Computed effects of minibinder mutations against ribosome-recycling factor

The target is ribosome-recycling factor from Mycoplasmoides.

Target sequence: MTKAHYIDFFKQAADKKIQWLKEELTKIRTGRPNPKIFDNLLIESYGQKMPLISLAQVTINPPREIIIKPFDPKSNTNAIYSEIQRANIGVQPVIDGEKIRVNFPQITQETRLENIKHVKKIIEQIYQELRVVRRDALQMIKKDNHNEDLENSLKAEIEKINKNYSNQLEEIQKDKEKELLTI

Starting binder: SNRLPTEEERRLIEELEEAAREAIERYKDNEELNQYAKAALILGEYFKKVGARRAQIGVMKALLKNLEERGVDDEVIRRLMEAIRRLIEEVESQ

The two are predicted to dock like this:
Amino acid sequence: MTKAHYIDFFKQAADKKIQWLKEELTKIRTGRPNPKIFDNLLIESYGQKMPLISLAQVTINPPREIIIKPFDPKSNTNAIYSEIQRANIGVQPVIDGEKIRVNFPQITQETRLENIKHVKKIIEQIYQELRVVRRDALQMIKKDNHNEDLENSLKAEIEKINKNYSNQLEEIQKDKEKELLTI
Amino acid sequence: SNRLPTEEERRLIEELEEAAREAIERYKDNEELNQYAKAALILGEYFKKVGARRAQIGVMKALLKNLEERGVDDEVIRRLMEAIRRLIEEVESQ
Repeated sequence: MTKAHYIDFFKQAADKKIQWLKEELTKIRTGRPNPKIFDNLLIESYGQKMPLISLAQVTINPPREIIIKPFDPKSNTNAIYSEIQRANIGVQPVIDGEKIRVNFPQITQETRLENIKHVKKIIEQIYQELRVVRRDALQMIKKDNHNEDLENSLKAEIEKINKNYSNQLEEIQKDKEKELLTI
Repeated sequence: SNRLPTEEERRLIEELEEAAREAIERYKDNEELNQYAKAALILGEYFKKVGARRAQIGVMKALLKNLEERGVDDEVIRRLMEAIRRLIEEVESQ
């Protein structure tokens, strides 16, 4: 096997972990309007479940409001409203004519600190998962019966790349914690 | 009721998807137009797989009306609106 095979295995697995982490961190409330909270919302329309963004325009209305304008208000306004309420995602929708106003209340400092602890736990989980991926890559190198010089070169490259991912995790954590501490 | 799209409907849906992708890229910095183009793309992908023609027509007409009301004089948006219009006409002619 080529050197690139082991490196690509490690990078592909690590990149998937980083992508998952980024998606999970968007779910943590900051008290600011975040249209991504609607990404998993499916609306019953014409006997089918359809994504909100296929049915409505979603606009941030500062400071803490999102406006949802259904393309077909007669058909979809009540369904969208009901689904947001049912999802129980910490917002309260209000029907206003042909649109829906969604208010995002400010969160307390205690909730901000709890969210920071949650971020730390998720980051710790990703560190542990990366250690497993690294170990798997090193085991693949050893089992493939390389000479000692090539094996040491591959191990050194894996360690270098692992350090880069660890630095990336530190920056992601730092940026998210700063976001949560900012009012 | 639901049925798979005809060969002509599938061709028109693919043209819609291509026009929508171009509009998404062209208007990546215009949130409103970008969202209309994304909606069109998602509807096209959905119609191609599920064949829910009644849902397709109602929402497609509403989307076209919203695009027309923006009054954008741009070839990329005009291609998108025409692709939507052609698909609506083809489905209704059945």

All structures and outcomes here come from computation, and no affinity has been measured.

(1) N2->V leaves predicted binding about the same. Binder N2, in the N-terminal loop, only grazes target Q48, and valine keeps no stable contact. Binder Y46 also loses its packing on target M50, and binder A55 on target Y46, without evident cost. The starting binder remains the running best.

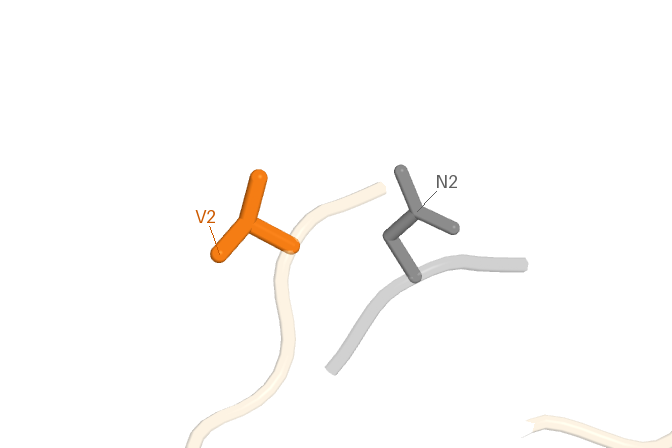
N2->V, old binder overlaid on the new pose with no target residue near enough to draw; close-ups show old side chains gray, new ones orange and target residues blue. Dashes in these pictures mark polar contacts in a single prediction; the text goes by what most predictions agree on, which may be fewer bonds.

(2) N2->M is expected neither to help nor to hurt. Methionine likewise finds no lasting partner, and binder A55 again loses target Y46. Position 2 appears to contribute little, and the mutation is dropped.

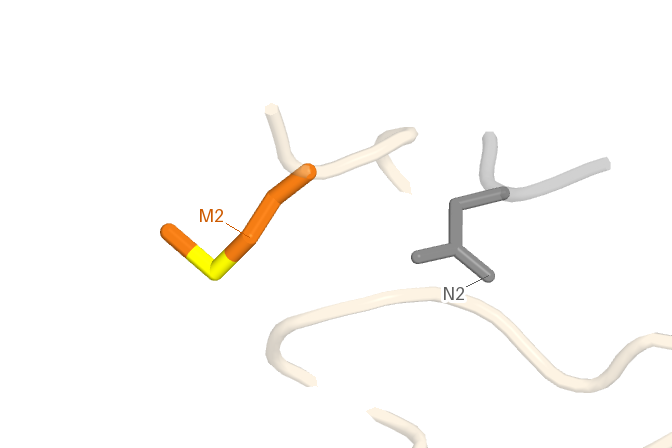
N2->M, old binder overlaid on the new pose, with no target residue in range.

(3) Q35->E + A52->V + V59->R + N66->I is predicted to bind far worse, and no reliable complex emerges. In the running best, Q35 (helix 2) hydrogen-bonds to the backbone of target V58, and loop residue A52 rests on target Q48. On helix 3, V59 packs against target Y46 and L55, while N66 brushes target F71. Glutamate lacks glutamine's hydrogen-bond donor and arginine may crowd the site at 59, but no single cause is isolated.

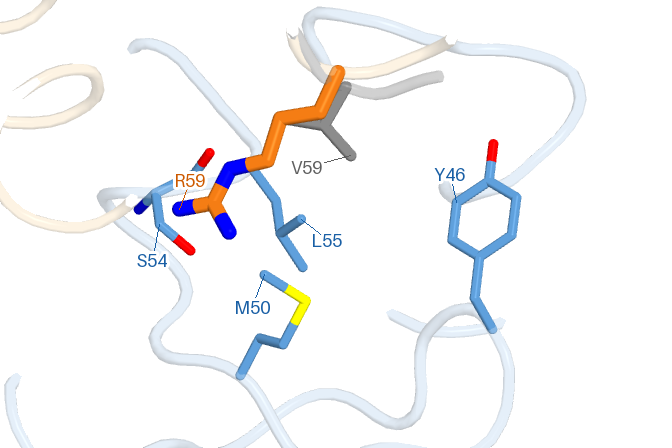
V59->R placed on the earlier pose, with target Y46, M50, S54 and L55.

(4) Y46->R outperforms the starting binder in silico. The binder's tyrosine, on helix 2, packs against target M50. Arginine keeps that contact, extends it to target P51 and hydrogen-bonds to the backbone of target K49. A flexible chain with a polar tip plausibly follows this stretch of target strand better than a rigid ring. The mutant becomes the running best.

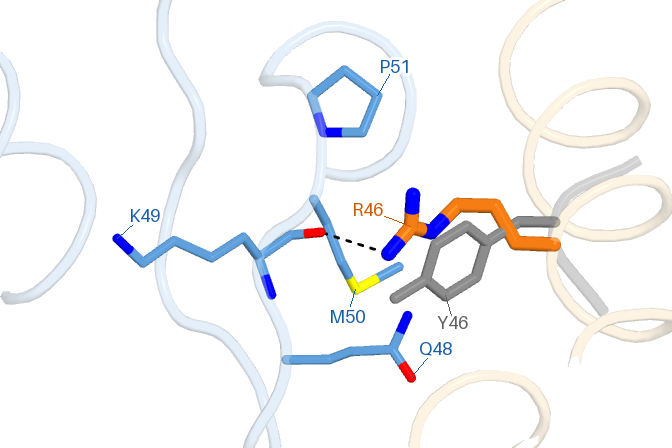
Y46->R, with target Q48, K49, M50 and P51.

(5) A52->Q + Q56->E performs on a par with the running best in silico. Binder position 52 goes from a marginal contact with target Q48 to no stable one. On helix 3, glutamate preserves the hydrogen bond that binder Q56 makes to target Q48, whose amide can donate to either side chain. Neither mutation is kept.

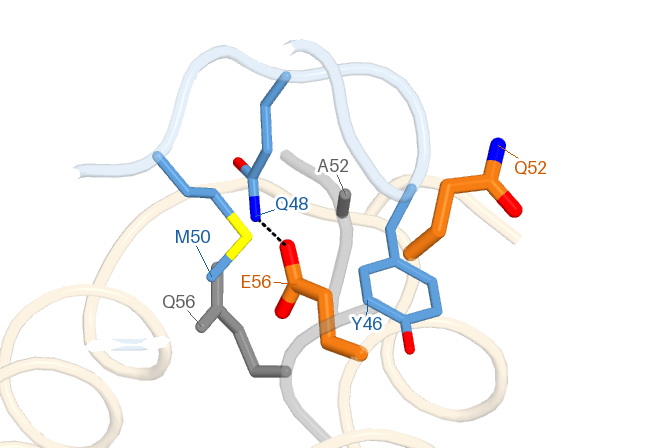
A52->Q + Q56->E, with target Y46, Q48 and M50.

(6) A39->I + Q56->K is expected to hurt greatly, and the binder cannot be placed with confidence. Binder A39, on helix 2, lies against target S54 and F71, where a branched side chain may not fit. Lysine could also disturb the hydrogen bond from binder position 56 to target Q48, so the cause is unresolved.

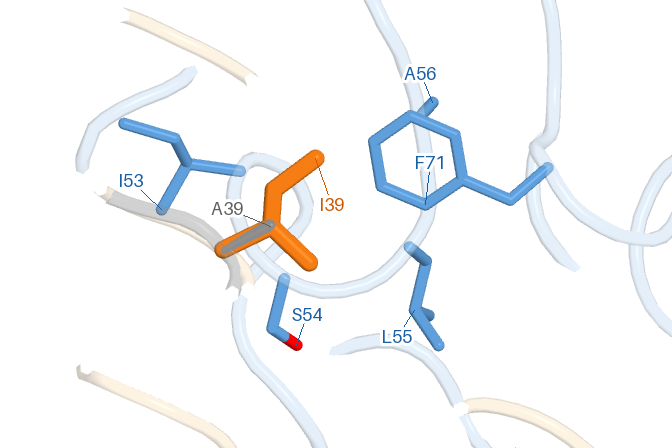
A39->I placed on the earlier pose, with target I53, S54, L55, A56 and F71.

(7) A39->R is predicted to bind much worse. This mutation alone is enough to leave no dependable binding mode. Alanine's methyl group probably lets helix 2 sit close to target S54 and F71, an approach that a long, charged side chain would disrupt.

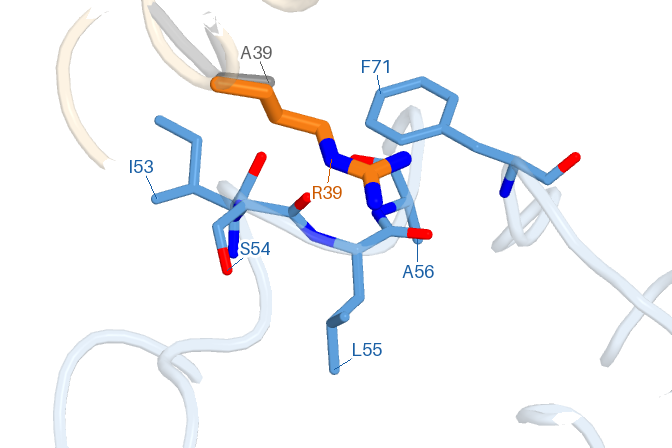
A39->R placed on the earlier pose, with target I53, S54, L55, A56 and F71.

(8) R46->F + V72->I underperforms in silico. Phenylalanine packs on target Q48 and M50 but gives up target P51 and the hydrogen bond to the target K49 backbone. Binder Q56 also loses its hydrogen bond to target Q48. Binder loop position 72 has no stable target contact in either form, so the ring at 46 is the likelier cause.

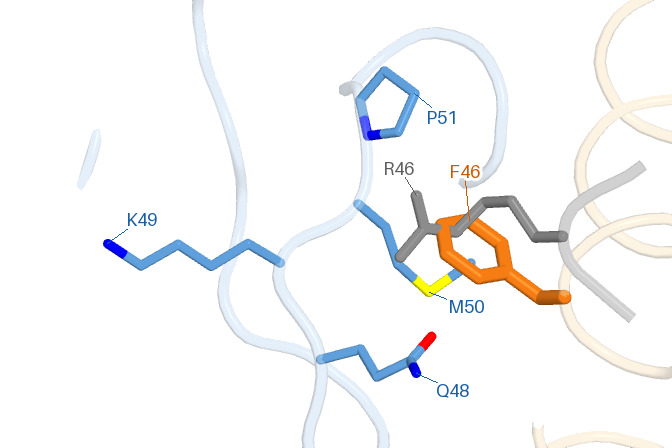
R46->F, with target Q48, K49, M50 and P51.

(9) E31->Q + A39->D + Q56->F + G58->K is predicted to bind far worse, and the binder adopts a different pose. Binder D39 forms a salt bridge with target K69 and still meets target F71, but no longer S54. Binder K58 (helix 3) packs on target Y46, which glycine only skimmed. Binder F56 loses the hydrogen bond to target Q48, and Q31 (helix 2) loses a faint contact with target V58. The new salt bridge evidently does not compensate for the combined changes.

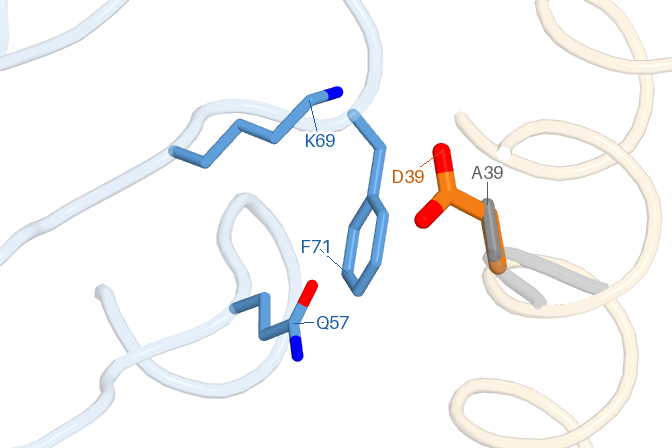
A39->D, old binder overlaid on the new pose, with target Q57, K69 and F71.

(10) A37->G + V59->N is expected to help. Binder position 37, on helix 2, makes no stable target contact before or after. Asparagine at 59 retains valine's packing on target Y46 and L55 and adds hydrogen bonds to target S45 and N76. A compact amide seems suited to this partly polar site, although its effect is not separated from the glycine's. Both mutations enter the running best.

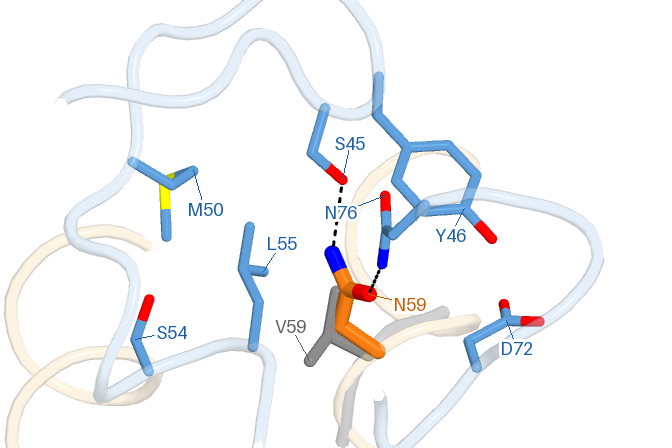
V59->N, with target S45, Y46, M50, S54, L55, D72 and N76.

(11) A55->E + N66->D makes no clear difference to predicted binding. Binder A55, on helix 3, packs against target Y46, which glutamate only grazes. In the running best, binder N66 packs on target F71 and hydrogen-bonds to its backbone, whereas aspartate keeps only the packing. These losses appear tolerable, but the mutant is not adopted.

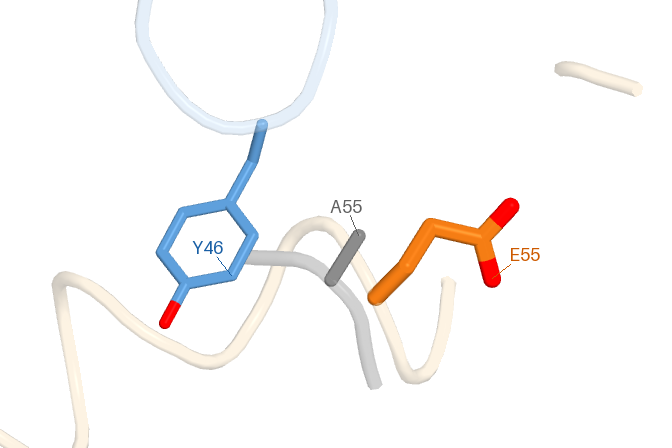
A55->E, with target Y46.

(12) N59->R + A62->G underperforms severely in silico, yielding no credible pose. Arginine replaces the binder amide that bonds to target S45 and N76, and may be too long for that site. Glycine removes the methyl group with which binder A62 meets target F71 and D72, and may loosen helix 3. Either could be responsible.

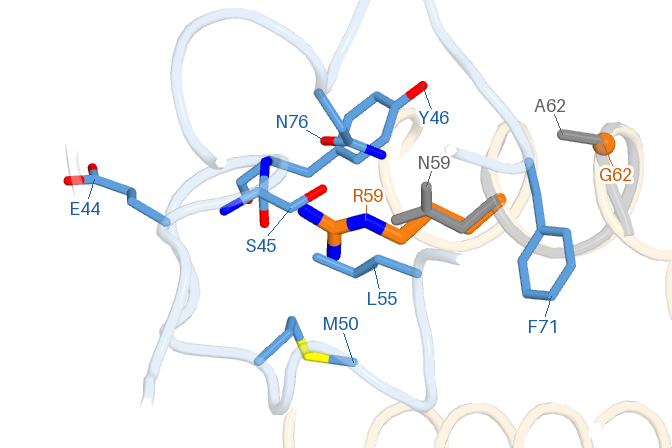
N59->R + A62->G placed on the earlier pose, with target E44, S45, Y46, M50, L55, F71 and N76.

(13) R46->L + V50->G is predicted to bind about as well as the running best. Leucine still packs on target M50 but cannot hydrogen-bond to the target K49 backbone. Glycine, in a binder loop, gives up a slight touch on target Q48. The K49 bond thus seems dispensable here, and arginine's earlier advantage may owe something to its non-aromatic shape. The running best is unchanged.

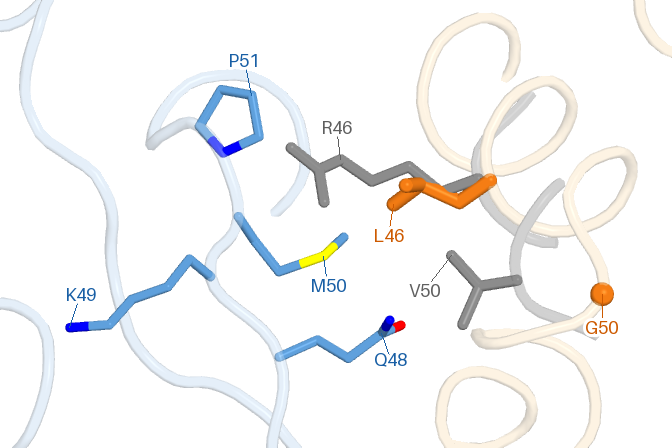
R46->L + V50->G, with target Q48, K49, M50 and P51.

(14) R46->Y + N59->V + N66->D + R70->E is expected to hurt badly, with no trustworthy complex. The reversions at 46 and 59 remove side chains that hydrogen-bond to target K49, S45 and N76. Aspartate at 66 lost the bond to the target F71 backbone in mutant 11, and binder R70 (helix 3) has no stable target contact. Since the starting binder docks with Y46 and V59, the losses may be cumulative, but the contacts do not fully explain the result.

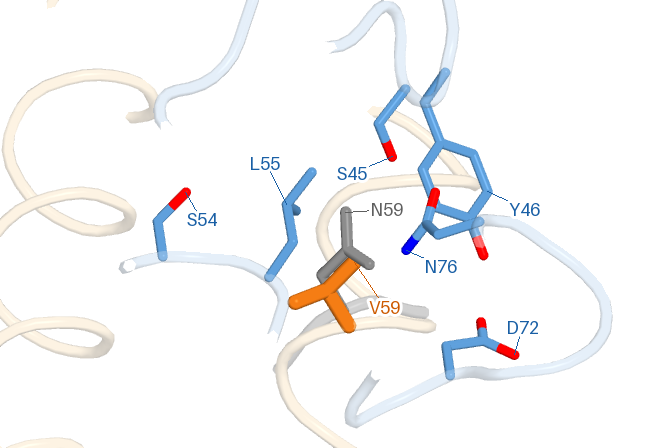
N59->V placed on the earlier pose, with target S45, Y46, S54, L55, D72 and N76.

(15) I42->V + A52->G + G58->Q + N66->Y is predicted to bind better. Binder V42, on helix 2, preserves isoleucine's packing on target P51 and S54, and G52 lightly touches target Q48. Binder Q58 packs on target Y46, where glycine offered little surface. Binder Y66 trades the bond to the target F71 backbone for one to target Q57, while still packing on F71. Elsewhere, binder Q56 gains packing on target M50, and binder E32 loses a backbone hydrogen bond with target Q57. Better coverage of the target's aromatic rings may explain the gain, though no mutation is tested alone. All four join the running best.

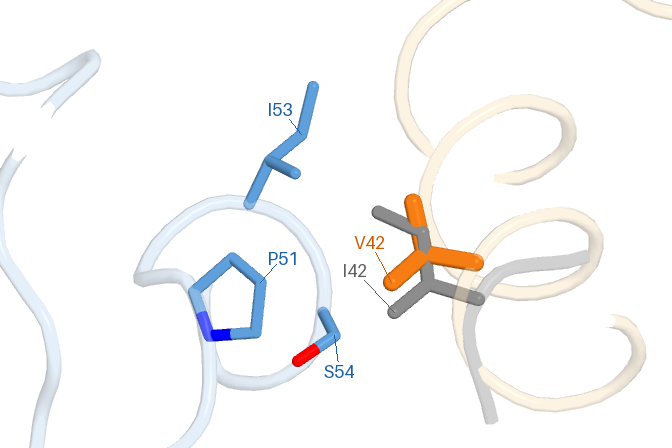
I42->V, with target P51, I53 and S54.

(16) Q35->L + A55->I + L63->A + Y66->D is expected to hurt severely, and no well-defined pose remains. Leucine cannot reproduce binder Q35's hydrogen bond to the target V58 backbone, and isoleucine adds bulk where binder A55 meets target Q48. Binder L63 and Y66, both on helix 3, pack on target F71, and Y66 also bonds to target Q57. Shrinking both probably uncovers F71, but the individual effects are unknown.

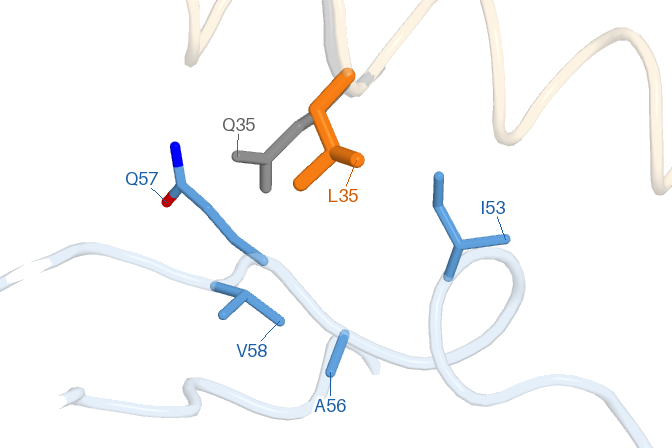
Q35->L placed on the earlier pose, with target I53, A56, Q57 and V58.

(17) E32->R + K38->A + A39->R + L63->A underperforms by a wide margin in silico. Binder R39 hydrogen-bonds to the backbone of target I53 and A56 and packs on target I53, S54, Q57 and F71. On helix 2, binder A38 retains little of lysine's packing on target I53, and position 32 still only brushes target Q57. Binder A63 keeps contact with target F71. Binder Q35, Y36 and A55 gain contacts with target V58, Q57 and M50, respectively, but binder V42 loses target S54 and binder Y66 its bond to target Q57. The added contacts do not translate into better predicted binding, consistent with mutant 7, where arginine at 39 alone is damaging.

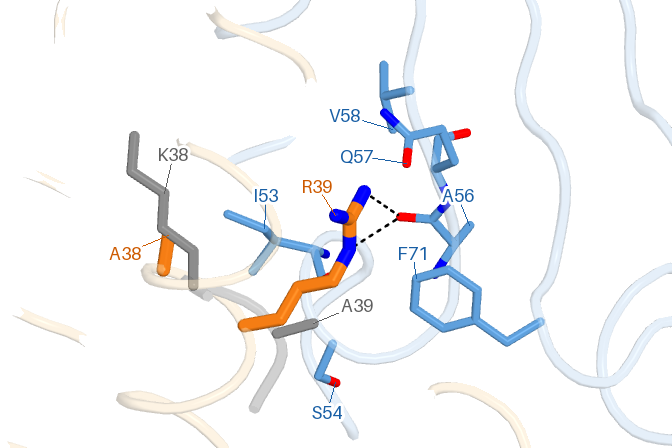
K38->A + A39->R, with target I53, S54, A56, Q57, V58 and F71.

The best design overall is mutant 15, which carries A37->G + I42->V + Y46->R + A52->G + G58->Q + V59->N + N66->Y. It has a confidently modelled interface and is predicted to bind far better than the starting binder.

Final binder: SNRLPTEEERRLIEELEEAAREAIERYKDNEELNQYGKAALVLGERFKKVGGRRAQIQNMKALLKYLEERGVDDEVIRRLMEAIRRLIEEVESQ

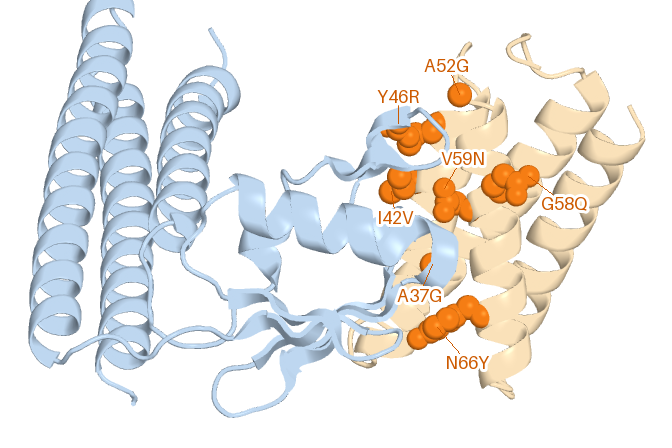
The final complex, with the target pale blue, the binder pale orange and side chains that differ from the start as orange spheres.

The predictions favor a binder whose helices 2 and 3 surround target F71 using Y36, A39, A62, L63 and Y66, with the last also hydrogen-bonding to target Q57. Binder V42 and L43 supply aliphatic packing on target S54, K38 lies against target I53, and Q58 covers target Y46. Amides suit the polar sites: binder Q35 at the target V58 backbone, N59 at target S45 and N76, and Q56 at target Q48, where glutamate also serves. At binder position 46, over target M50, arginine is favored, and leucine appears tolerated.

The predictions argue most clearly against enlarging binder A39, since every mutant that does so fares far worse, even with new contacts. Aromatic rings at 46 are also disfavored. Arginine at 59, loss of the amide at 35 and trimming of A62 or L63 warrant caution, although the evidence comes only from combined mutations.